The target is a nuclear transport factor 2 family protein from Bacteroidota, with this sequence: MKTVSTTIALLFFILAIPAQEMEYDKSMITTAIENYFYGYIERDSDKLHKAFDTENGAMKLLNKNETGKEQVNNIKFKELVERWGSREKMSASDLDKCKLDIQNIDIVDSKIASARIRMQLVKTSYIDILSLQKIDGRWKIVNKIFVEEFKQ

The starting design is an 89-residue minibinder: MSKELQARLAKLDPAVAEELRRIFSAFAEQVKEKRGGVPSPSDDLIVDIIQQAALDRFIEKRAAGATVEEAYAAAREVLRKYGKNNFGL

The predicted pose of the binder on its target:
């Protein structure tokens, strides 16, 4: 009786460890994404540096060349966080019109993740697909692709 | 205007650099007006890519012996084509 109860208790502990790690990782990824969002709208370079892997990460930016052919530009986060952080501050009224919606977080092996987020920025919304990686125990955004949502 | 673009312009003759800044600023204002003046996370990045390509064309034409006025016209044509393709200008 005691041996069976001890075995069941140990089995619950073994099964609970991966779930607890998942919730911890999800919380840390949420924090990184919130640092991105608030860093962007507040022009806060420190939050942006906490969110992004500025050493190796990048945004892939699609544009068209002279002939209308699509090109992908790799915008290093090191440069991007500087440009975003140096922008003119938003008014309090405009800040109140900004919202973050984290729509999905997928985590693999407590090592890599993807997230889909929506950012409403005053009158315009953006959908990001983010890649994240745990680097030295901290979750960082390592890649960003996005689209603008057109609403009226 | 990006730090990189500003540094590239600073290496040119001052009168040429001033005219190119005017041309590039006018383009950036066209994009802002077309986009309704709403701040975008990325419009200025695309504008920078286009302005860099226009400067590349200016330099290429000058190196090939074009007059400064011919090189300005070539840079404006790059801005026009990219602006049309990326922003519907």
């Amino acid at each position: 009786m005691k041996t069976v109860s001890t075995t069941i208790a140990l089995l619950f502990f073994i099964l609970a460890i991966p779930a607890q790690e998942m919730e911890y990782d999800k919380s840390m990824i949420t924090t990184a994404i919130e640092n991105y969002f608030y860093g962007y709208i507040e022009r806060d370079s420190d939050k942006l540096h906490k969110a992004f892997d500025t050493e190796n990460g990048a945004m892939k930016l699609l544009n068209k060349n002279e002939t209308g052919k699509e090109q992908v530009n790799n915008i290093k986060f090191k440069e991007l966080v500087e440009r975003w952080g140096s922008r003119e501050k938003m008014s309090a009224s405009d800040l109140d019109k900004c919202k973050l919606d984290i729509q999905n977080i997928d985590i693999v092996d407590s090592k890599i993740a993807s997230a889909r987020i929506r950012m409403q920025l005053v009158k315009t919304s953006y959908i990001d697909i983010l890649s994240l990686q745990k680097i030295d125990g901290r979750w960082k955004i390592v890649n960003k692709i996005f689209v603008e949502e057109f609403k009226q | 205007m990006s730090k990189e673009l500003q540094a590239r312009l600073a290496k040119l003759d001052p009168a040429v650099a001033e005219e190119l800044r005017r041309i590039f600023s006018a383009f950036a204002e066209q994009v802002k007006e077309k986009r309704g003046g709403v701040p975008s996370p990325s419009d200025d990045l695309i504008v920078d890519i286009i302005q860099q390509a226009a400067l590349d064309r200016f330099i290429e034409k000058r190196a090939a012996g074009a007059t400064v006025e011919e090189a300005y016209a070539a840079a404006r044509e790059v801005l026009r084509k990219y602006g049309k393709n990326n922003f519907g200008l």

The site combines target helices bearing Y36, Y40, R83 and W84, strands bearing L61, N73, Y126 and F146, and loops bearing E66 and R87. The binder meets it mainly with the loop around P41 and with helices 3 and 4. Every mutation below is in the binder. All structures and outcomes are computed, with effects on binding inferred from modelled complexes rather than measured.

## Positions 44 and 78

D44 in helix 3 forms salt bridges with the target's R83 and R87, while V78 in helix 4 grazes its E66. What follows from D44->E with V78->A?

The variant ranks level with the start, which remains the running best. E44 bridges only to R87, and A78 stays marginal. Keeping an acid beside these arginines may be enough.

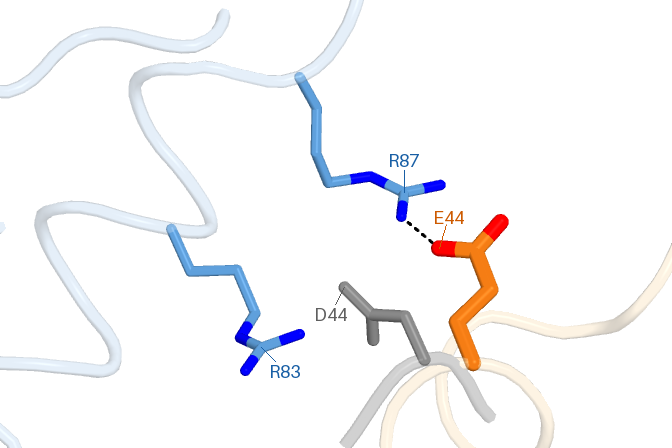
D44->E near the target's R83 and R87, with the old side chain gray, the new one orange and target residues blue. Throughout, dashed lines are the polar contacts of just the one model drawn; the description keeps to bonds found in a majority of the models.

## Positions 49 and 81

I49 in helix 3 rests against the target's N73, and K81 in helix 4 against its E66. How do I49->L and K81->H fare together?

The modelled interaction gets weaker, and both are dropped. Each new residue keeps the same partner, so the contacts offer no explanation. Losing a positive charge near E66 could matter, as could leucine's different shape.

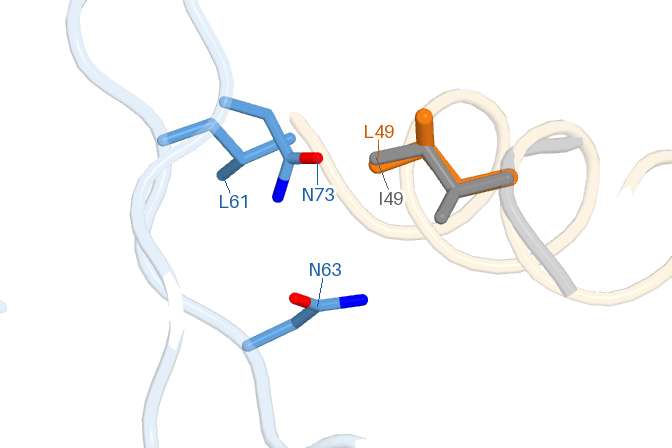
I49->L beside the target's L61, N63 and N73.

## Position 3

K3 in helix 1 only brushes the target's E82. Does K3->H matter?

The prediction hardly moves, and K3 stays. Histidine finds no lasting partner, suggesting that this position lies outside the working interface.

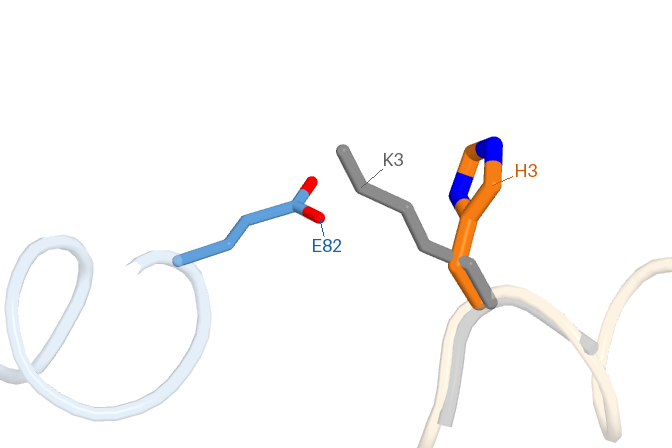
K3->H near the target's E82.

## Position 82

Y82 in helix 4 lies against the target's N65 and E66. What happens when Y82->A removes the ring?

The variant comes out ahead in the prediction and becomes the running best. A82 only skims K64, N65 and E66. The contacts do not explain the gain, though an aromatic ring may fit this polar edge poorly.

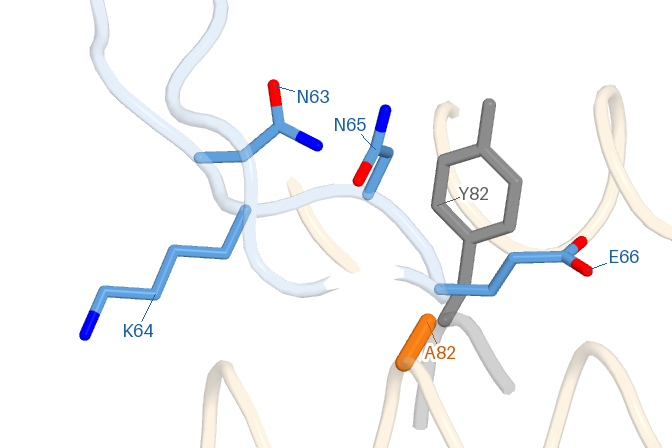
Y82->A beside the target's N63, K64, N65 and E66.

## Position 86

N86 in helix 4 touches the target's K64 and hydrogen-bonds to its backbone. What does N86->F do?

The design is far less likely to bind, by the model, so N86 stays. Phenylalanine leans on the target's N63 instead. Its ring cannot replace the amide's hydrogen bond, which probably helps fasten this end of the binder.

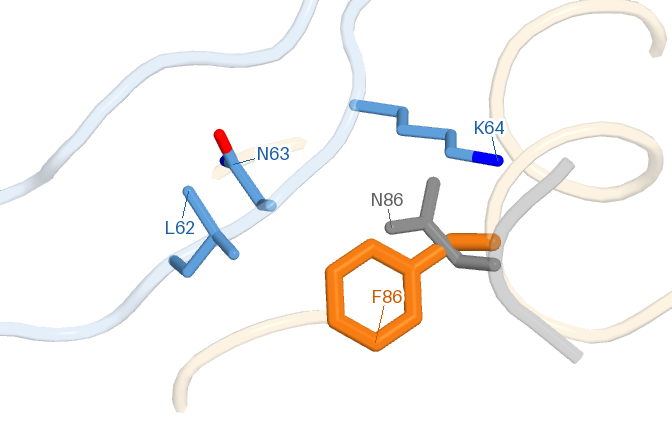
N86->F beside the target's L62, N63 and K64.

## Positions 41 and 82

The loop residue P41 nestles against the target's Y40, W84, L121 and Y126, with backbone hydrogen bonds to W84 and R87. A82 has only glancing contact with the target's K64 to E66. What comes of P41->Y with A82->R?

The calculation favors the pair, and both are carried forward. Y41 keeps the backbone bonds, adds one to Y126, and hydrogen-bonds to the target's Y36 and D128. It packs among Y40, M119, Y126, K144 and F146, a pocket whose mixed lining plausibly suits a ring with a polar tip.

R82 hydrogen-bonds to the target's N63 and the K64 backbone, and lies along N65 and E66. Either mutation, or both, could account for the gain.

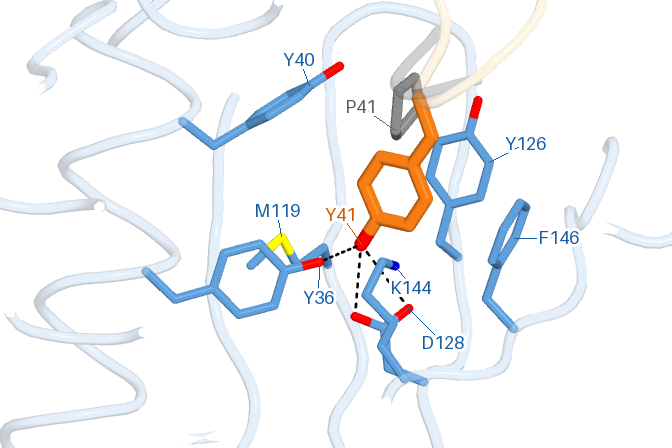
P41->Y among the target's Y36, Y40, M119, Y126, D128, K144 and F146.

## Position 45

L45 in helix 3 covers the target's L61, I75, L80 and R83. How does L45->A compare with the running best?

It ranks about the same and is not kept. Alanine scarcely reaches L61 and R83, so this largely hydrophobic packing seems to contribute less than its appearance suggests.

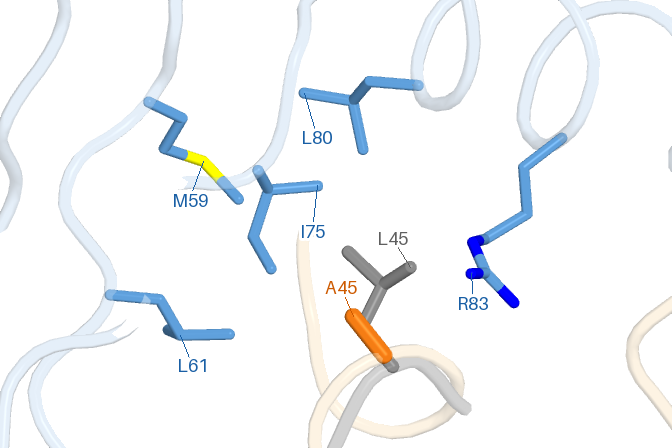
L45->A facing the target's M59, L61, I75, L80 and R83.

## Position 44

In the running best, D44 pairs with the target's R87. What is the effect of D44->Q?

The variant ranks lower, and D44 stays. Neutral glutamine loses the salt bridge and just grazes R83, while the binder's S40 loses backbone bonds to the target's Y40 and R87. Since glutamate, of similar size, was tolerated, charge is the likely difference.

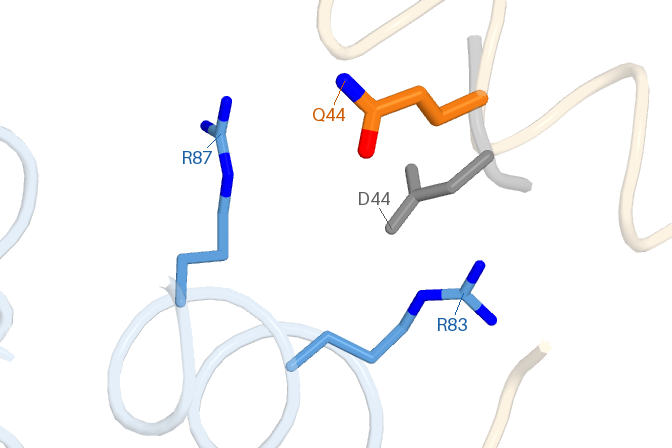
D44->Q near the target's R83 and R87.

## Position 39

P39, in the binder's loop, makes only faint contact with the target's Y40, R43 and R87. Where does P39->D lead?

The modelled interaction gets stronger, giving a new running best. D39 forms salt bridges with R43 and R87, hydrogen-bonds to Y40, touches M90 and makes a backbone bond to the target's T124. A carboxylate seems to satisfy charged and polar groups that proline left unused.

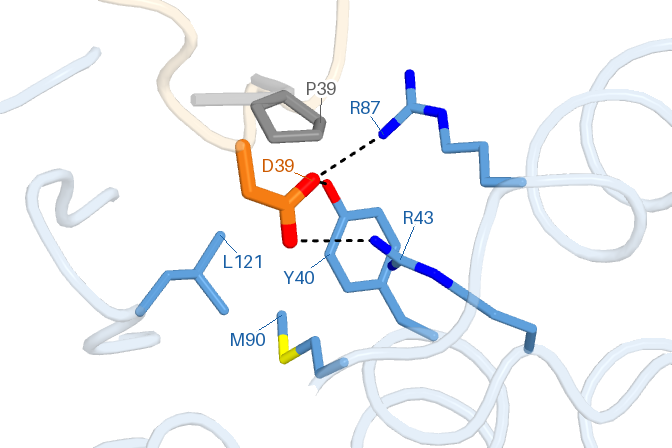
P39->D among the target's Y40, R43, R87, M90 and L121.

## Positions 41 and 57

Y41 occupies the pocket, hydrogen-bonded to the target's Y36 and D128, and R57 in helix 3 forms a salt bridge with its E66. What about Y41->Q with R57->H?

The calculation shows no real preference, and neither is adopted. Q41 hydrogen-bonds to Y36 and the target's K144 and retains the backbone bonds, perhaps offsetting its reduced packing. H57 nearly loses touch with E66, so that salt bridge appears dispensable here.

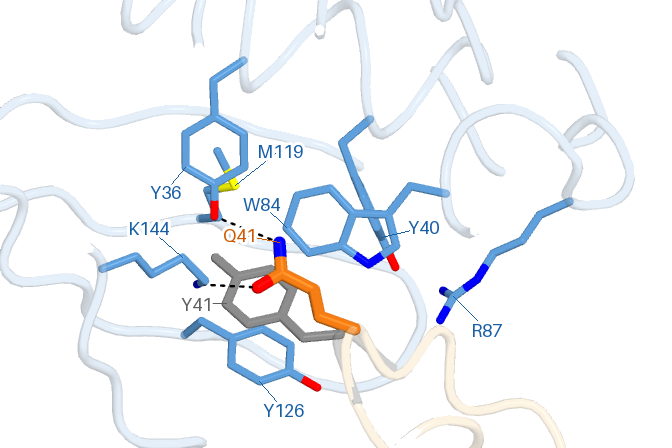
Y41->Q among the target's Y36, Y40, W84, R87, M119, Y126 and K144.

## Position 2

S2, at the binder's N-terminal end, sits just within reach of the target's R83. Does S2->H alter the ranking?

The variant finishes about even, and S2 stays. H2 hydrogen-bonds to the target's E79 and rests on R83, but the binder's D39 loses its bridge to the target's R87. Gains and losses may cancel.

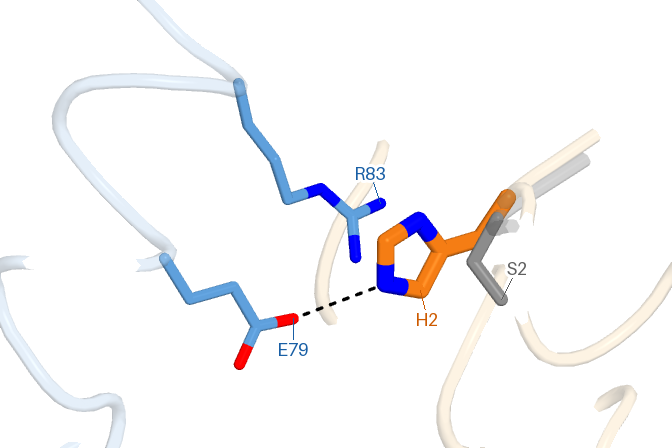
S2->H near the target's E79 and R83.

## Positions 44 and 48

In helix 3, D44 pairs with the target's R87 and D48 with its R83. How does the model treat D44->E with D48->N?

The ranking is essentially unchanged, so both aspartates remain. E44 preserves its salt bridge, whereas N48 gives up the other. Of these two acids, the one facing R87 appears to matter more.

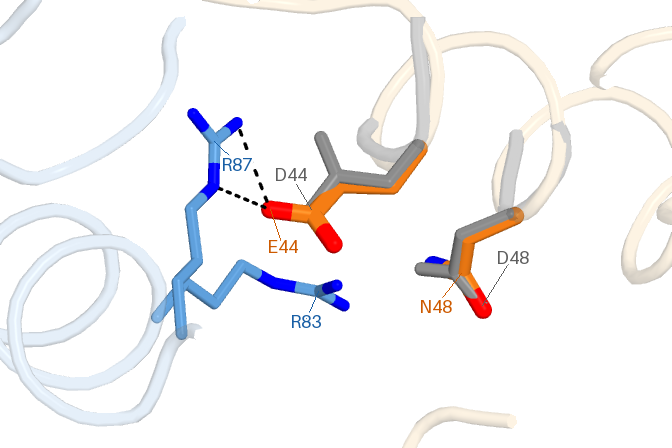
D44->E and D48->N beside the target's R83 and R87.

## Position 41

Y41 spans the pocket from the target's Y40 to its D128. What does Y41->Q do alone?

It comes out level in the prediction, and tyrosine is retained. Glutamine again hydrogen-bonds to the target's Y36 and K144, while packing on Y40, W84, L121 and Y126. A ring seems optional when a neutral polar tip can reach these partners.

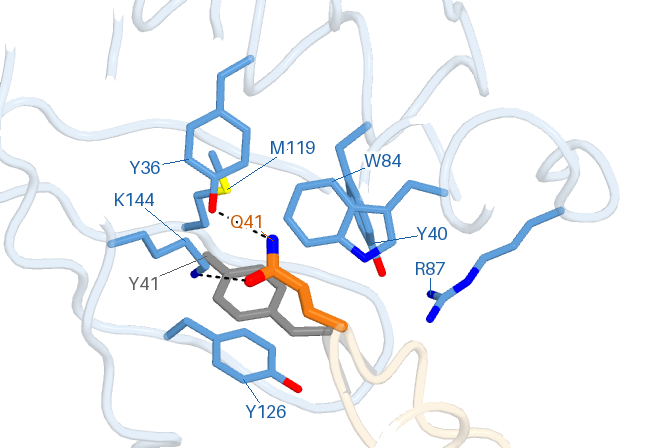
Y41->Q with the target's Y36, Y40, W84, R87, M119, Y126 and K144.

## Position 46

I46 in helix 3 contacts the target's L61 and N63. Does the model notice I46->V?

There is no appreciable shift, and I46 stays. Valine reaches the same residues, so isoleucine's extra carbon probably adds little.

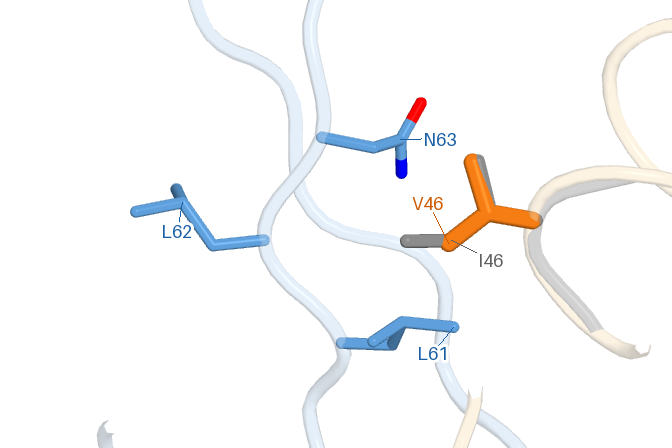
I46->V beside the target's L61, L62 and N63.

## Positions 41 and 49

The hydroxyl of Y41 bonds to the target's Y36 and D128, and I49 lies on its N73. What results from Y41->W with I49->V?

The pair is disfavored by the calculation and discarded. W41 packs extensively in the pocket but forms neither hydrogen bond, and V49 still touches N73. Unsatisfied polar groups in the pocket are a plausible cause, although the valine may share responsibility.

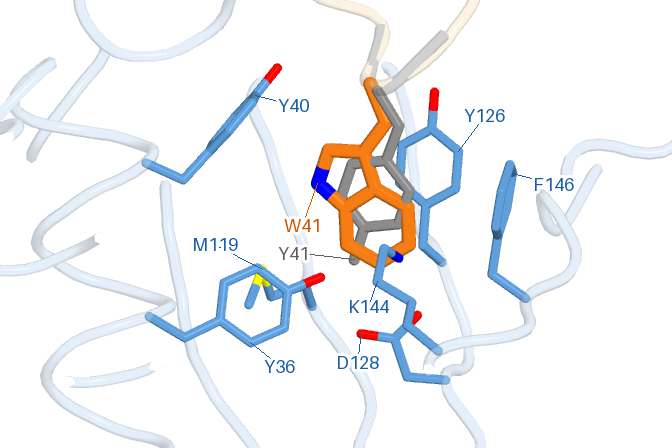
Y41->W among the target's Y36, Y40, M119, Y126, D128, K144 and F146.

## Positions 39 and 42

D39 engages the target's Y40, R43 and R87, and S42, in the same loop, touches its L61. How do D39->M and S42->Y turn out?

The variant falls far behind in the prediction, and neither is kept. M39 holds no stable contact. Y42 packs on the target's M59, Y126 and F146 and hydrogen-bonds to K144, but the binder's S40 loses its backbone bonds to the target's Y40 and R87. Removing the acid probably hurts, and the added ring may also displace the loop.

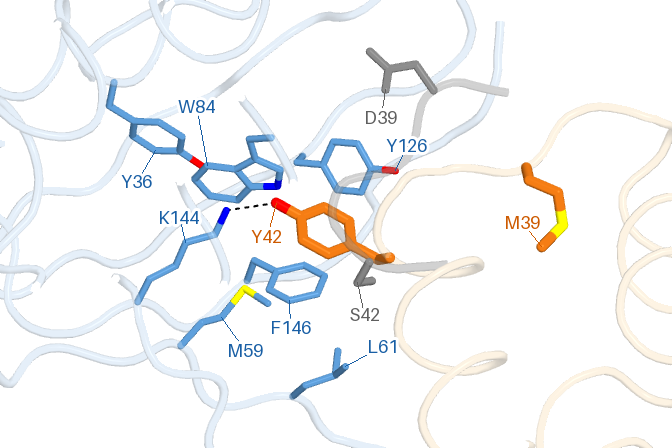
S42->Y, made together with D39->M, near the target's Y36, M59, L61, W84, Y126, K144 and F146.

## Position 39

D39 bridges the target's R43 and R87 and hydrogen-bonds to its Y40. What changes with D39->E?

The two rank alike, and aspartate stays. E39 preserves these interactions, packing on the target's L121 in place of M90. Charge seems to count for more than exact length.

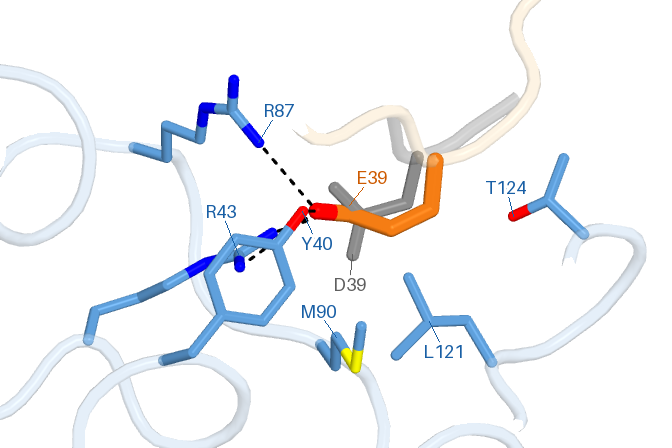
D39->E among the target's Y40, R43, R87, M90, L121 and T124.

## Position 41

Y41 lies against the target's Y126 and K144 and bonds to its Y36 and D128. How does Y41->E fare?

This variant is less likely to bind, by the model, and is set aside. E41 engages W84 and keeps a backbone bond to Y126, but loses the other pocket contacts. Since glutamine was tolerated, the likely problem is a negative charge in a partly hydrophobic pocket that already holds D128.

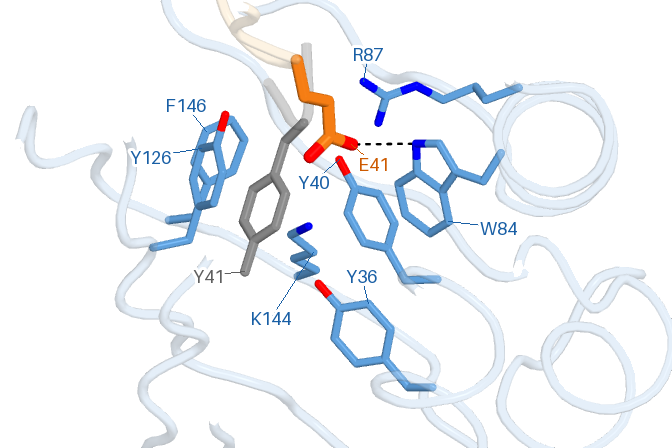
Y41->E among the target's Y36, Y40, W84, R87, Y126, K144 and F146.

## What the target wants

The best design overall carries P39->D, P41->Y and Y82->R, the last by way of alanine. It ranks far higher than the start, with a confidently predicted interface: MSKELQARLAKLDPAVAEELRRIFSAFAEQVKEKRGGVDSYSDDLIVDIIQQAALDRFIEKRAAGATVEEAYAAAREVLRKRGKNNFGL

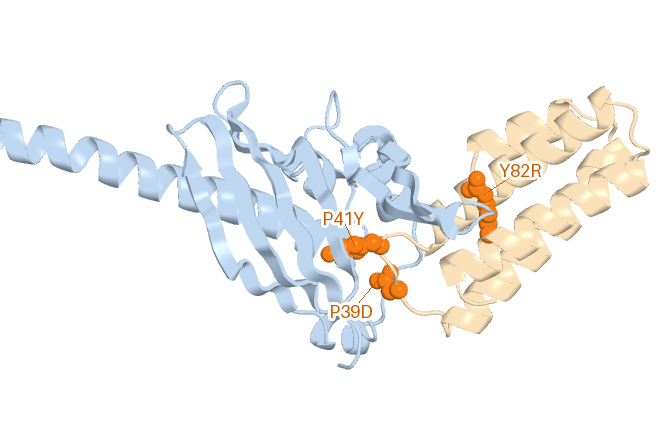
The final complex, with the target pale blue, the binder pale orange and side chains that differ from the start as orange spheres.

The predictions favor an interface carried by the binder's loop at 39 to 42, the start of helix 3, and N86. They favor acids at 39 and 44, either aspartate or glutamate, with 39 facing the target's R43 and R87 and 44 facing R87. At 41 they favor a neutral side chain that hydrogen-bonds to the target's Y36, as tyrosine and glutamine do. Asparagine at 86 suits the target's K64 backbone. At 82, alanine is preferred to tyrosine, while arginine's own contribution is unresolved. Binder positions 2, 3, 45, 46, 48, 57 and 78 tolerate the mutations tried.

The calculations argue against glutamate at 41, glutamine at 44 and especially phenylalanine at 86. They also disfavor I49->L with K81->H, Y41->W with I49->V and, strongly, D39->M with S42->Y, though no member of those pairs can be blamed alone.